Varying a minibinder against 3-ketoacyl-ACP reductase

A proline sits at the end of a strand in the target, 3-ketoacyl-ACP reductase, on a surface it shares with helices rich in charged side chains. Here we vary a 64-residue minibinder against that surface. All structures and binding outcomes are computational estimates, and none has been measured.

Target sequence: MTKMQHDDDFKFPKQQQPEPGLQSKMSPQPDDGSTAYAGCNRLRGKKVLITGADSGIGRAVAIAYANEGADLVLNYLPEEESDAQDVRRIIESLGRKVELVPGDLKDEAFNKELVKQTVLSLDKIDTLVLVAGKQQANTDITTISTGQMIDTYTTNVFSLIWLVREALEYMPNGSSIITTSSIEAEDPSAYLIDYAGTKAAIKNTTFGLAKQLAQRGIRVNSVAPGPIWTPLQVAGGQLAENIPTFGKDTPLGRAGQPSEVAGAYVFLASDEASYITATSINVTGGLI

Starting binder: MEEEIEYYAENATPQEMYRFLQELIRKIPNDHPDFDRLLKLRYEWYQKLRKEEKEEDEREERRR

Modelled complex:
Amino acid sequence: MTKMQHDDDFKFPKQQQPEPGLQSKMSPQPDDGSTAYAGCNRLRGKKVLITGADSGIGRAVAIAYANEGADLVLNYLPEEESDAQDVRRIIESLGRKVELVPGDLKDEAFNKELVKQTVLSLDKIDTLVLVAGKQQANTDITTISTGQMIDTYTTNVFSLIWLVREALEYMPNGSSIITTSSIEAEDPSAYLIDYAGTKAAIKNTTFGLAKQLAQRGIRVNSVAPGPIWTPLQVAGGQLAENIPTFGKDTPLGRAGQPSEVAGAYVFLASDEASYITATSINVTGGLI
Amino acid sequence: MEEEIEYYAENATPQEMYRFLQELIRKIPNDHPDFDRLLKLRYEWYQKLRKEEKEEDEREERRR
């Protein structure tokens, strides 16, 4: 599917949802690639765990990976079950194995259980794709609660480390880990102070893990999205007044769609990326 | 469905009940009138599973 490469005139309708947000309730719904993606068996036989996989970028990655021949375990928050079931139905229609494991990554013990269930279903983990994230906009540093800070750092940073720690035993030579940072790591918005800090931490941690895990034959890389149309944005991740113009300050003049990010995750997991580790791919519409 | 839920609640381990509820949720459409109720029930049984696992870990630590 060919999208208009530059689009100054588009505006999103105003909308808000309670956290965590559901893709099925957005207008327009994000493009998950389910109708247009054409696979080339780039991930044939790969066994993959994807977090944040019910919606947004993680959903588009899950669908792209299935189209490329991977079998999947998808993690998401229990409240996102309806979106996750839609993803399961799409992936099963493509003839791939998919298992749904709801749970909150802020629970350290759940990260161990998630890996256990992944291995029971898939036998190993060839690729670990870490998309889950929490983002809450706040315009006044004096009002950011400690609870928000803990939730954001635990979800975005601690869970990354917890999952990698549990998964390594099951990740053979040739495996890869793909994290999700953001343009916010390098050019933070004034209203996303805690979120942007976590994305810088993820990027730095990705590079450190790449160095440490290279001797196991595990590559570790990051994808850094710009403004991508996802439920996170309408569930408190953006200021409500910014939604109609979301993404218009990019050189391409628009927000990206999740389907436009998924290809980076496919490439990094594929054998074509065999010499690629400790790197970050920007998918930003020209911002970085 | 209600008869099976009652049977599992009285006879299954937390792990068996959790798995049963996951399969039940998988079989119904998103707009099924019981969808949200089944999600809440799965959470309750997940908490029982976690409590059982924590108690087993504590018993193993005492044996060492």
């Amino acid at each position: 599917m060919t999208k208009m490469q530059h689009d100054d005139d588009f505006k999103f309708p105003k909308q808000q949802q309670p956290e965590p947000g559901l893709q099925s309730k957005m207008s327009p719904q994000p493009d998950d690639g389910s109708t247009a993606y054409a696979g080339c068996n780039r991930l044939r036989g790969k066994k993959v765990l994807i977090t944040g996989a019910d919606s947004g970028i993680g959903r588009a990655v899950a669908i792209a990976y299935a189209n490329e021949g991977a079998d999947l375990v998808l993690n998401y928050l229990p409240e996102e079950e309806s979106d996750a079931q839609d993803v399961r139905r799409i992936i099963e229609s493509l003839g791939r194995k998919v298992e749904l494991v709801p749970g909150d990554l802020k629970d350290e013990a759940f990260n161990k259980e998630l890996v256990k269930q992944t291995v029971l279903s898939l036998d190993k983990i060839d690729t670990l794709v870490l998309v889950a994230g929490k983002q809450q906009a706040n315009t006044d540093i004096t009002t950011i609660s400690t609870g928000q800070m803990i939730d954001t750092y635990t979800t975005n940073v601690f869970s990354l480390i917890w999952l990698v720690r549990e998964a390594l035993e099951y990740m053979p030579n040739g495996s890869s880990i793909i994290t999700t940072s953001s343009i916010e790591a390098e050019d933070p918005s004034a209203y996303l102070i805690d979120y942007a800090g976590t994305k810088a931490a993820i990027k730095n941690t990705t590079f450190g893990l790449a160095k440490q895990l290279a001797q196991r034959g595990i590559r570790v890389n990051s994808v850094a999205p710009g403004p991508i149309w996802t439920p996170l944005q309408v569930a408190g991740g953006q200021l409500a007044e910014n939604i109609p113009t979301f993404g218009k300050d990019t050189p391409l003049g628009r927000a990206g769609q999740p389907s436009e990010v998924a290809g980076a995750y496919v490439f990094l997991a594929s054998d074509e990326a065999s010499y690629i580790t400790a790197t970050s791919i920007n998918v930003t519409g020209g911002l970085i | 469905m209600e008869e099976e839920i009652e049977y599992y609640a009285e006879n299954a381990t937390p792990q068996e009940m959790y798995r049963f509820l996951q399969e039940l949720i998988r079989k119904i459409p998103n707009d099924h009138p019981d969808f949200d109720r089944l999600l809440k029930l799965r959470y309750e049984w997940y908490q029982k599973l976690r409590k059982e696992e924590k108690e087993e870990d504590e018993r193993e630590e005492r044996r060492r």

Each trial mutates the template, meaning the best design so far, and is compared with it. The first template is the starting binder, which cannot be placed reliably on the target.

Trial 1 evaluates Q22M, in the binder's second helix. This variant is predicted to bind more weakly than the template. Methionine replaces a polar amide with a nonpolar side chain, but neither design settles into a dependable pose, so contacts cannot explain the difference. Q22 stays.

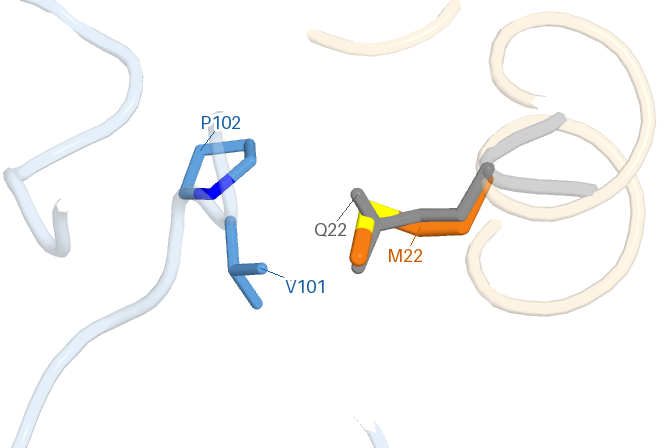
Q22M near target V101 and P102, with the old binder laid onto the new pose, the old side chain gray, the new one orange and target residues blue. Throughout, dashed lines are the polar contacts of just the one model drawn; the text follows the consensus of the predictions, so the two can differ.

Trial 2 tests R50I, in the third helix, which helps predicted binding. The binder now has a credible pose, with I50 resting against target E113. A compact hydrophobic side chain may suit the carbon stem of that glutamate, although there are no reliable arginine contacts for comparison. R50I enters the template.

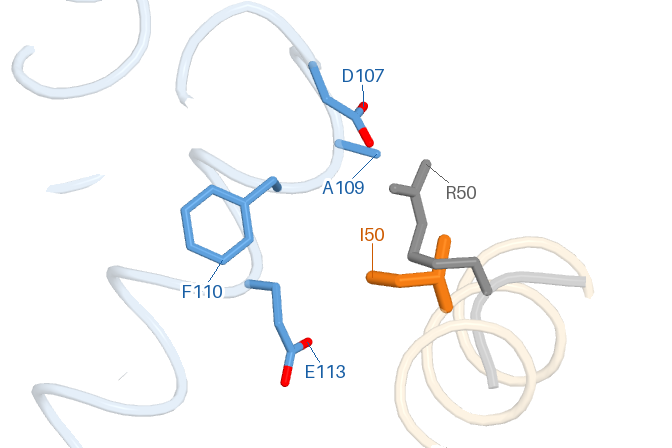
R50I beside target D107, A109, F110 and E113.

In trial 3, the modelled interaction of the Q22H variant keeps about the strength of the template. Like glutamine, histidine hydrogen bonds to the backbone of target L100. It also lies against L100 and bonds to target E99. Other contacts shift, including the loss of a hydrogen bond from binder Q15 to target Q117, so gains and losses may cancel. The template keeps Q22.

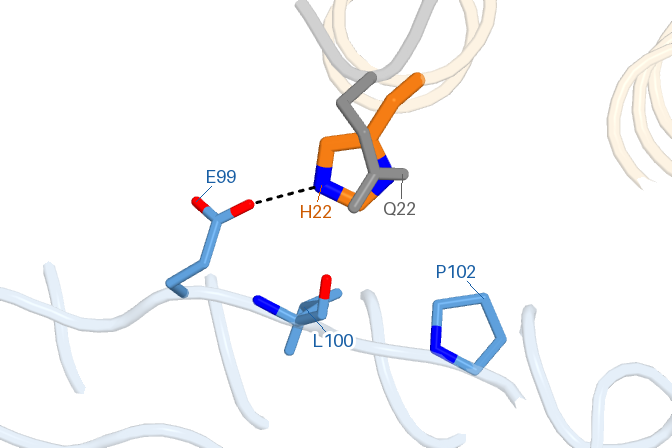
Q22H with target E99, L100 and P102.

Trial 4 evaluates I28T, in the loop between the second and third helices. This binder is expected to bind far more weakly than the template. Binder I28 hydrogen bonds through its backbone to target R89, whereas the variant has no trustworthy placement. Threonine has the same backbone, so that contact alone does not explain the loss. Perhaps isoleucine's side chain holds the loop in shape, and it is retained.

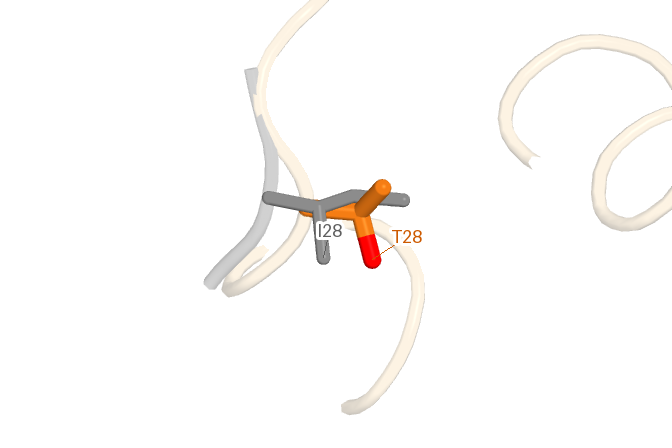
I28T, with no target residue near enough to be drawn.

Trial 5 examines F35Q, in the third helix, which greatly hurts computed binding. The phenylalanine ring lies against target E81 and Q85, and with glutamine the pose becomes uncertain. Even polar residues offer nonpolar surface along their stems, which a ring probably covers better than an amide does. F35 stays.

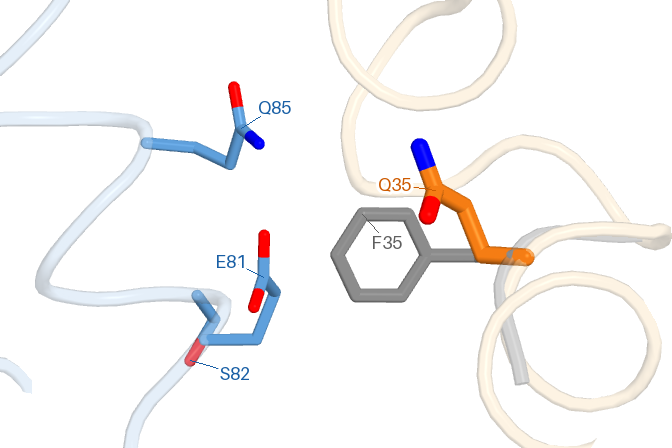
F35Q laid onto the earlier design's pose, near target E81, S82 and Q85.

In trial 6, the predicted interaction of the Y46L variant gains a great deal of strength over the template. Tyrosine at this third-helix position touches target F110 and E113, while leucine meets the strand proline, P102. Binder Y43 also comes to rest on target P78 and P102, and binder I50 reaches target A109, though binder R26 and N30 lose contacts. The smaller side chain seems to let the helix settle onto the nonpolar proline rings. Y46L is carried forward.

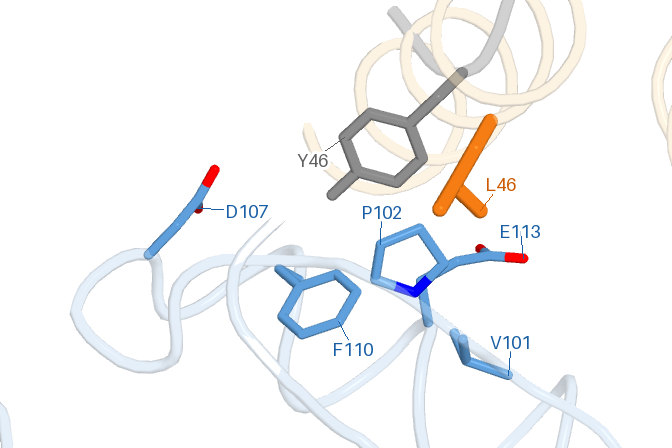
Y46L among target V101, P102, D107, F110 and E113.

Trial 7 evaluates Q22A. This binder is predicted to bind about as strongly as the template. Alanine gives up glutamine's hydrogen bonds to target E99 and the L100 backbone and makes no lasting contact. Binder Y18 now bonds to that backbone, which may compensate. The mutation is not adopted.

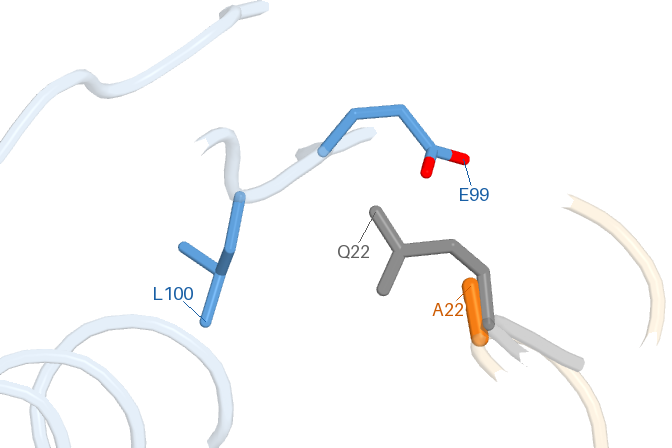
Q22A beside target E99 and L100.

Trial 8 tests R42Y/Y43V, a third-helix pair that severely hurts modelled binding. In the template, binder R42 hydrogen bonds to target Y76, forms a salt bridge with E81 and leans on P102, while binder Y43 covers both target prolines. The variant cannot be positioned with confidence. Either mutation could be responsible, and both are left behind.

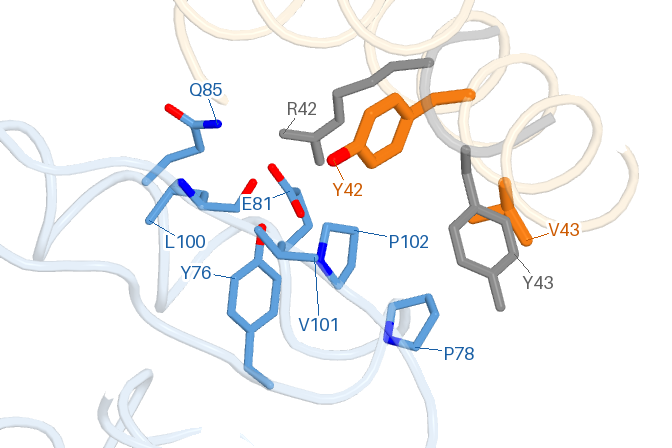
R42Y/Y43V with target residues including Y76, P78, E81 and P102.

In trial 9, the computed interaction of the R42N variant loses strength against the template. Asparagine keeps none of arginine's contacts with target Y76, E81 and P102, and binder Q22 loses its bond to target E99. A short, neutral side chain apparently lacks the reach and charge that suit this spot. R42 stays.

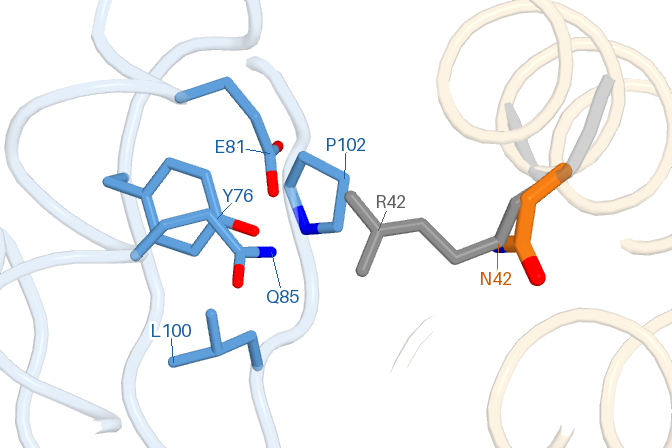
R42N near target Y76, E81, Q85, L100 and P102.

Trial 10 evaluates L39V/E53S, both in the third helix. This binder is expected to bind more strongly than the template. Valine touches target E81, as leucine does. Binder E53 rests on target A109 and K112 and pairs with K116, but also sits near the like charge of E113. Serine only grazes K112. Elsewhere, binder Y18 and N30 gain hydrogen bonds to the target backbone, while binder R19 and Q22 lose their links to target E99. Relief of repulsion may contribute, but neither mutation is tested alone, so neither can take the credit. Both enter the template.

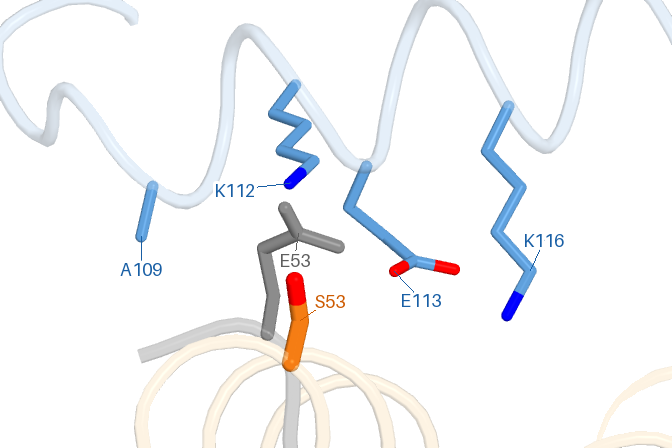
E53S with target A109, K112, E113 and K116.

Trial 11 examines Y43F, which neither helps nor hurts predicted binding appreciably. Both rings sit on target P78 and P102, suggesting that the ring does the work and the hydroxyl adds little. The template keeps Y43.

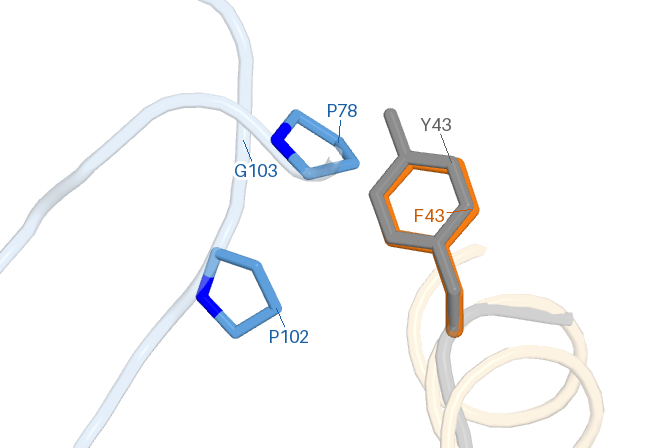
Y43F beside target P78, P102 and G103.

In trial 12, the modelled interaction of the L46K variant loses much strength against the template. Lysine trades leucine's contact with target P102 for a salt bridge to E113, and binder Q15 and Y18 lose their hold on target Q117. The new charge pair probably cannot repay the lost nonpolar packing. L46 stays.

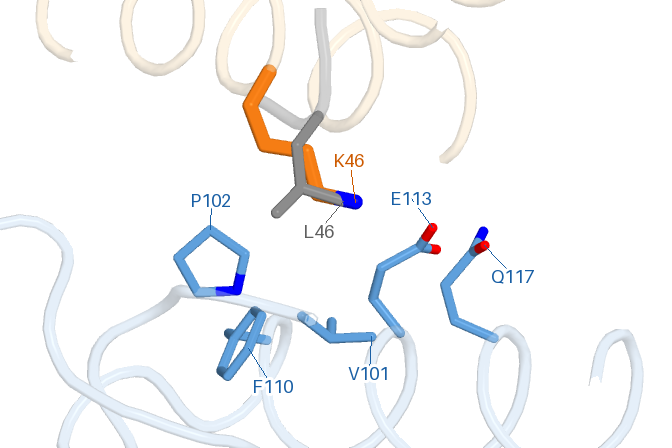
L46K among target V101, P102, F110, E113 and Q117.

Trial 13 evaluates Q22K/R42Y. This binder is predicted to bind far more weakly than the template. Lysine keeps the bond to the target's L100 backbone and adds a salt bridge to E99. Tyrosine still reaches target Y76, E81 and P102, but a hydrogen bond replaces the salt bridge to E81. Binder Y18 and R26 also lose bonds to the target strand. Losing arginine's charge is a plausible cause, consistent with R42N, though this pair cannot establish it. Neither mutation is kept.

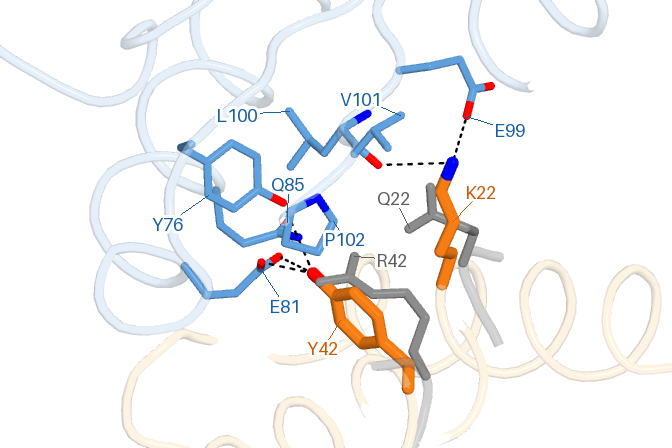
Q22K/R42Y with target residues including Y76, E81, E99, L100 and P102.

Trial 14 tests I50K, which leaves computed binding about the same. Lysine preserves isoleucine's contacts with target A109, F110 and E113 and adds packing and a salt bridge with D107. Its carbon chain may stand in for isoleucine, while the cost of shedding water may offset the charge pair. Positive charge alone therefore seems unlikely to explain arginine's poorer showing here. I50 stays.

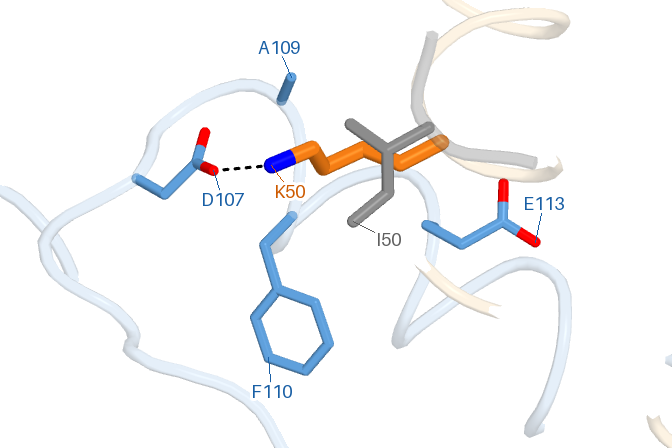
I50K beside target D107, A109, F110 and E113.

The best design overall carries L39V/Y46L/R50I/E53S. It has a confidently modelled interface and is predicted to bind far more strongly than the starting binder.

Final sequence: MEEEIEYYAENATPQEMYRFLQELIRKIPNDHPDFDRLVKLRYEWLQKLIKESKEEDEREERRR

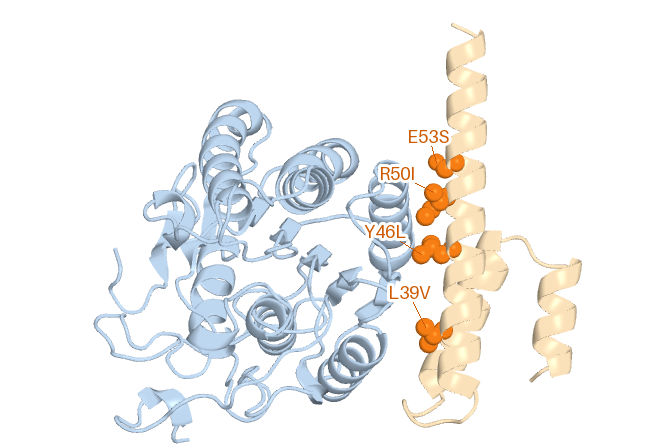
The final complex, with the target pale blue, the binder pale orange and side chains that differ from the start as orange spheres.

Against this target, the predictions favor nonpolar cover for P102 and P78, supplied by leucine at binder position 46 and a tyrosine or phenylalanine ring at 43. Around target E81, they favor binder arginine at 42 and phenylalanine at 35. The binder's loop does better with isoleucine than threonine at 28, and position 50 accepts isoleucine or lysine lying along target A109, F110 and E113. Binder V39 and S53 are favored as a pair, while position 22 tolerates glutamine, histidine or alanine.

The predictions argue against tyrosine or lysine at binder position 46, a short neutral side chain at 42 and glutamine at 35, and, in the starting background, against arginine at 50 and methionine at 22. They give little reward for extra hydrogen bonds or salt bridges, especially when these displace packing on the target's strand proline.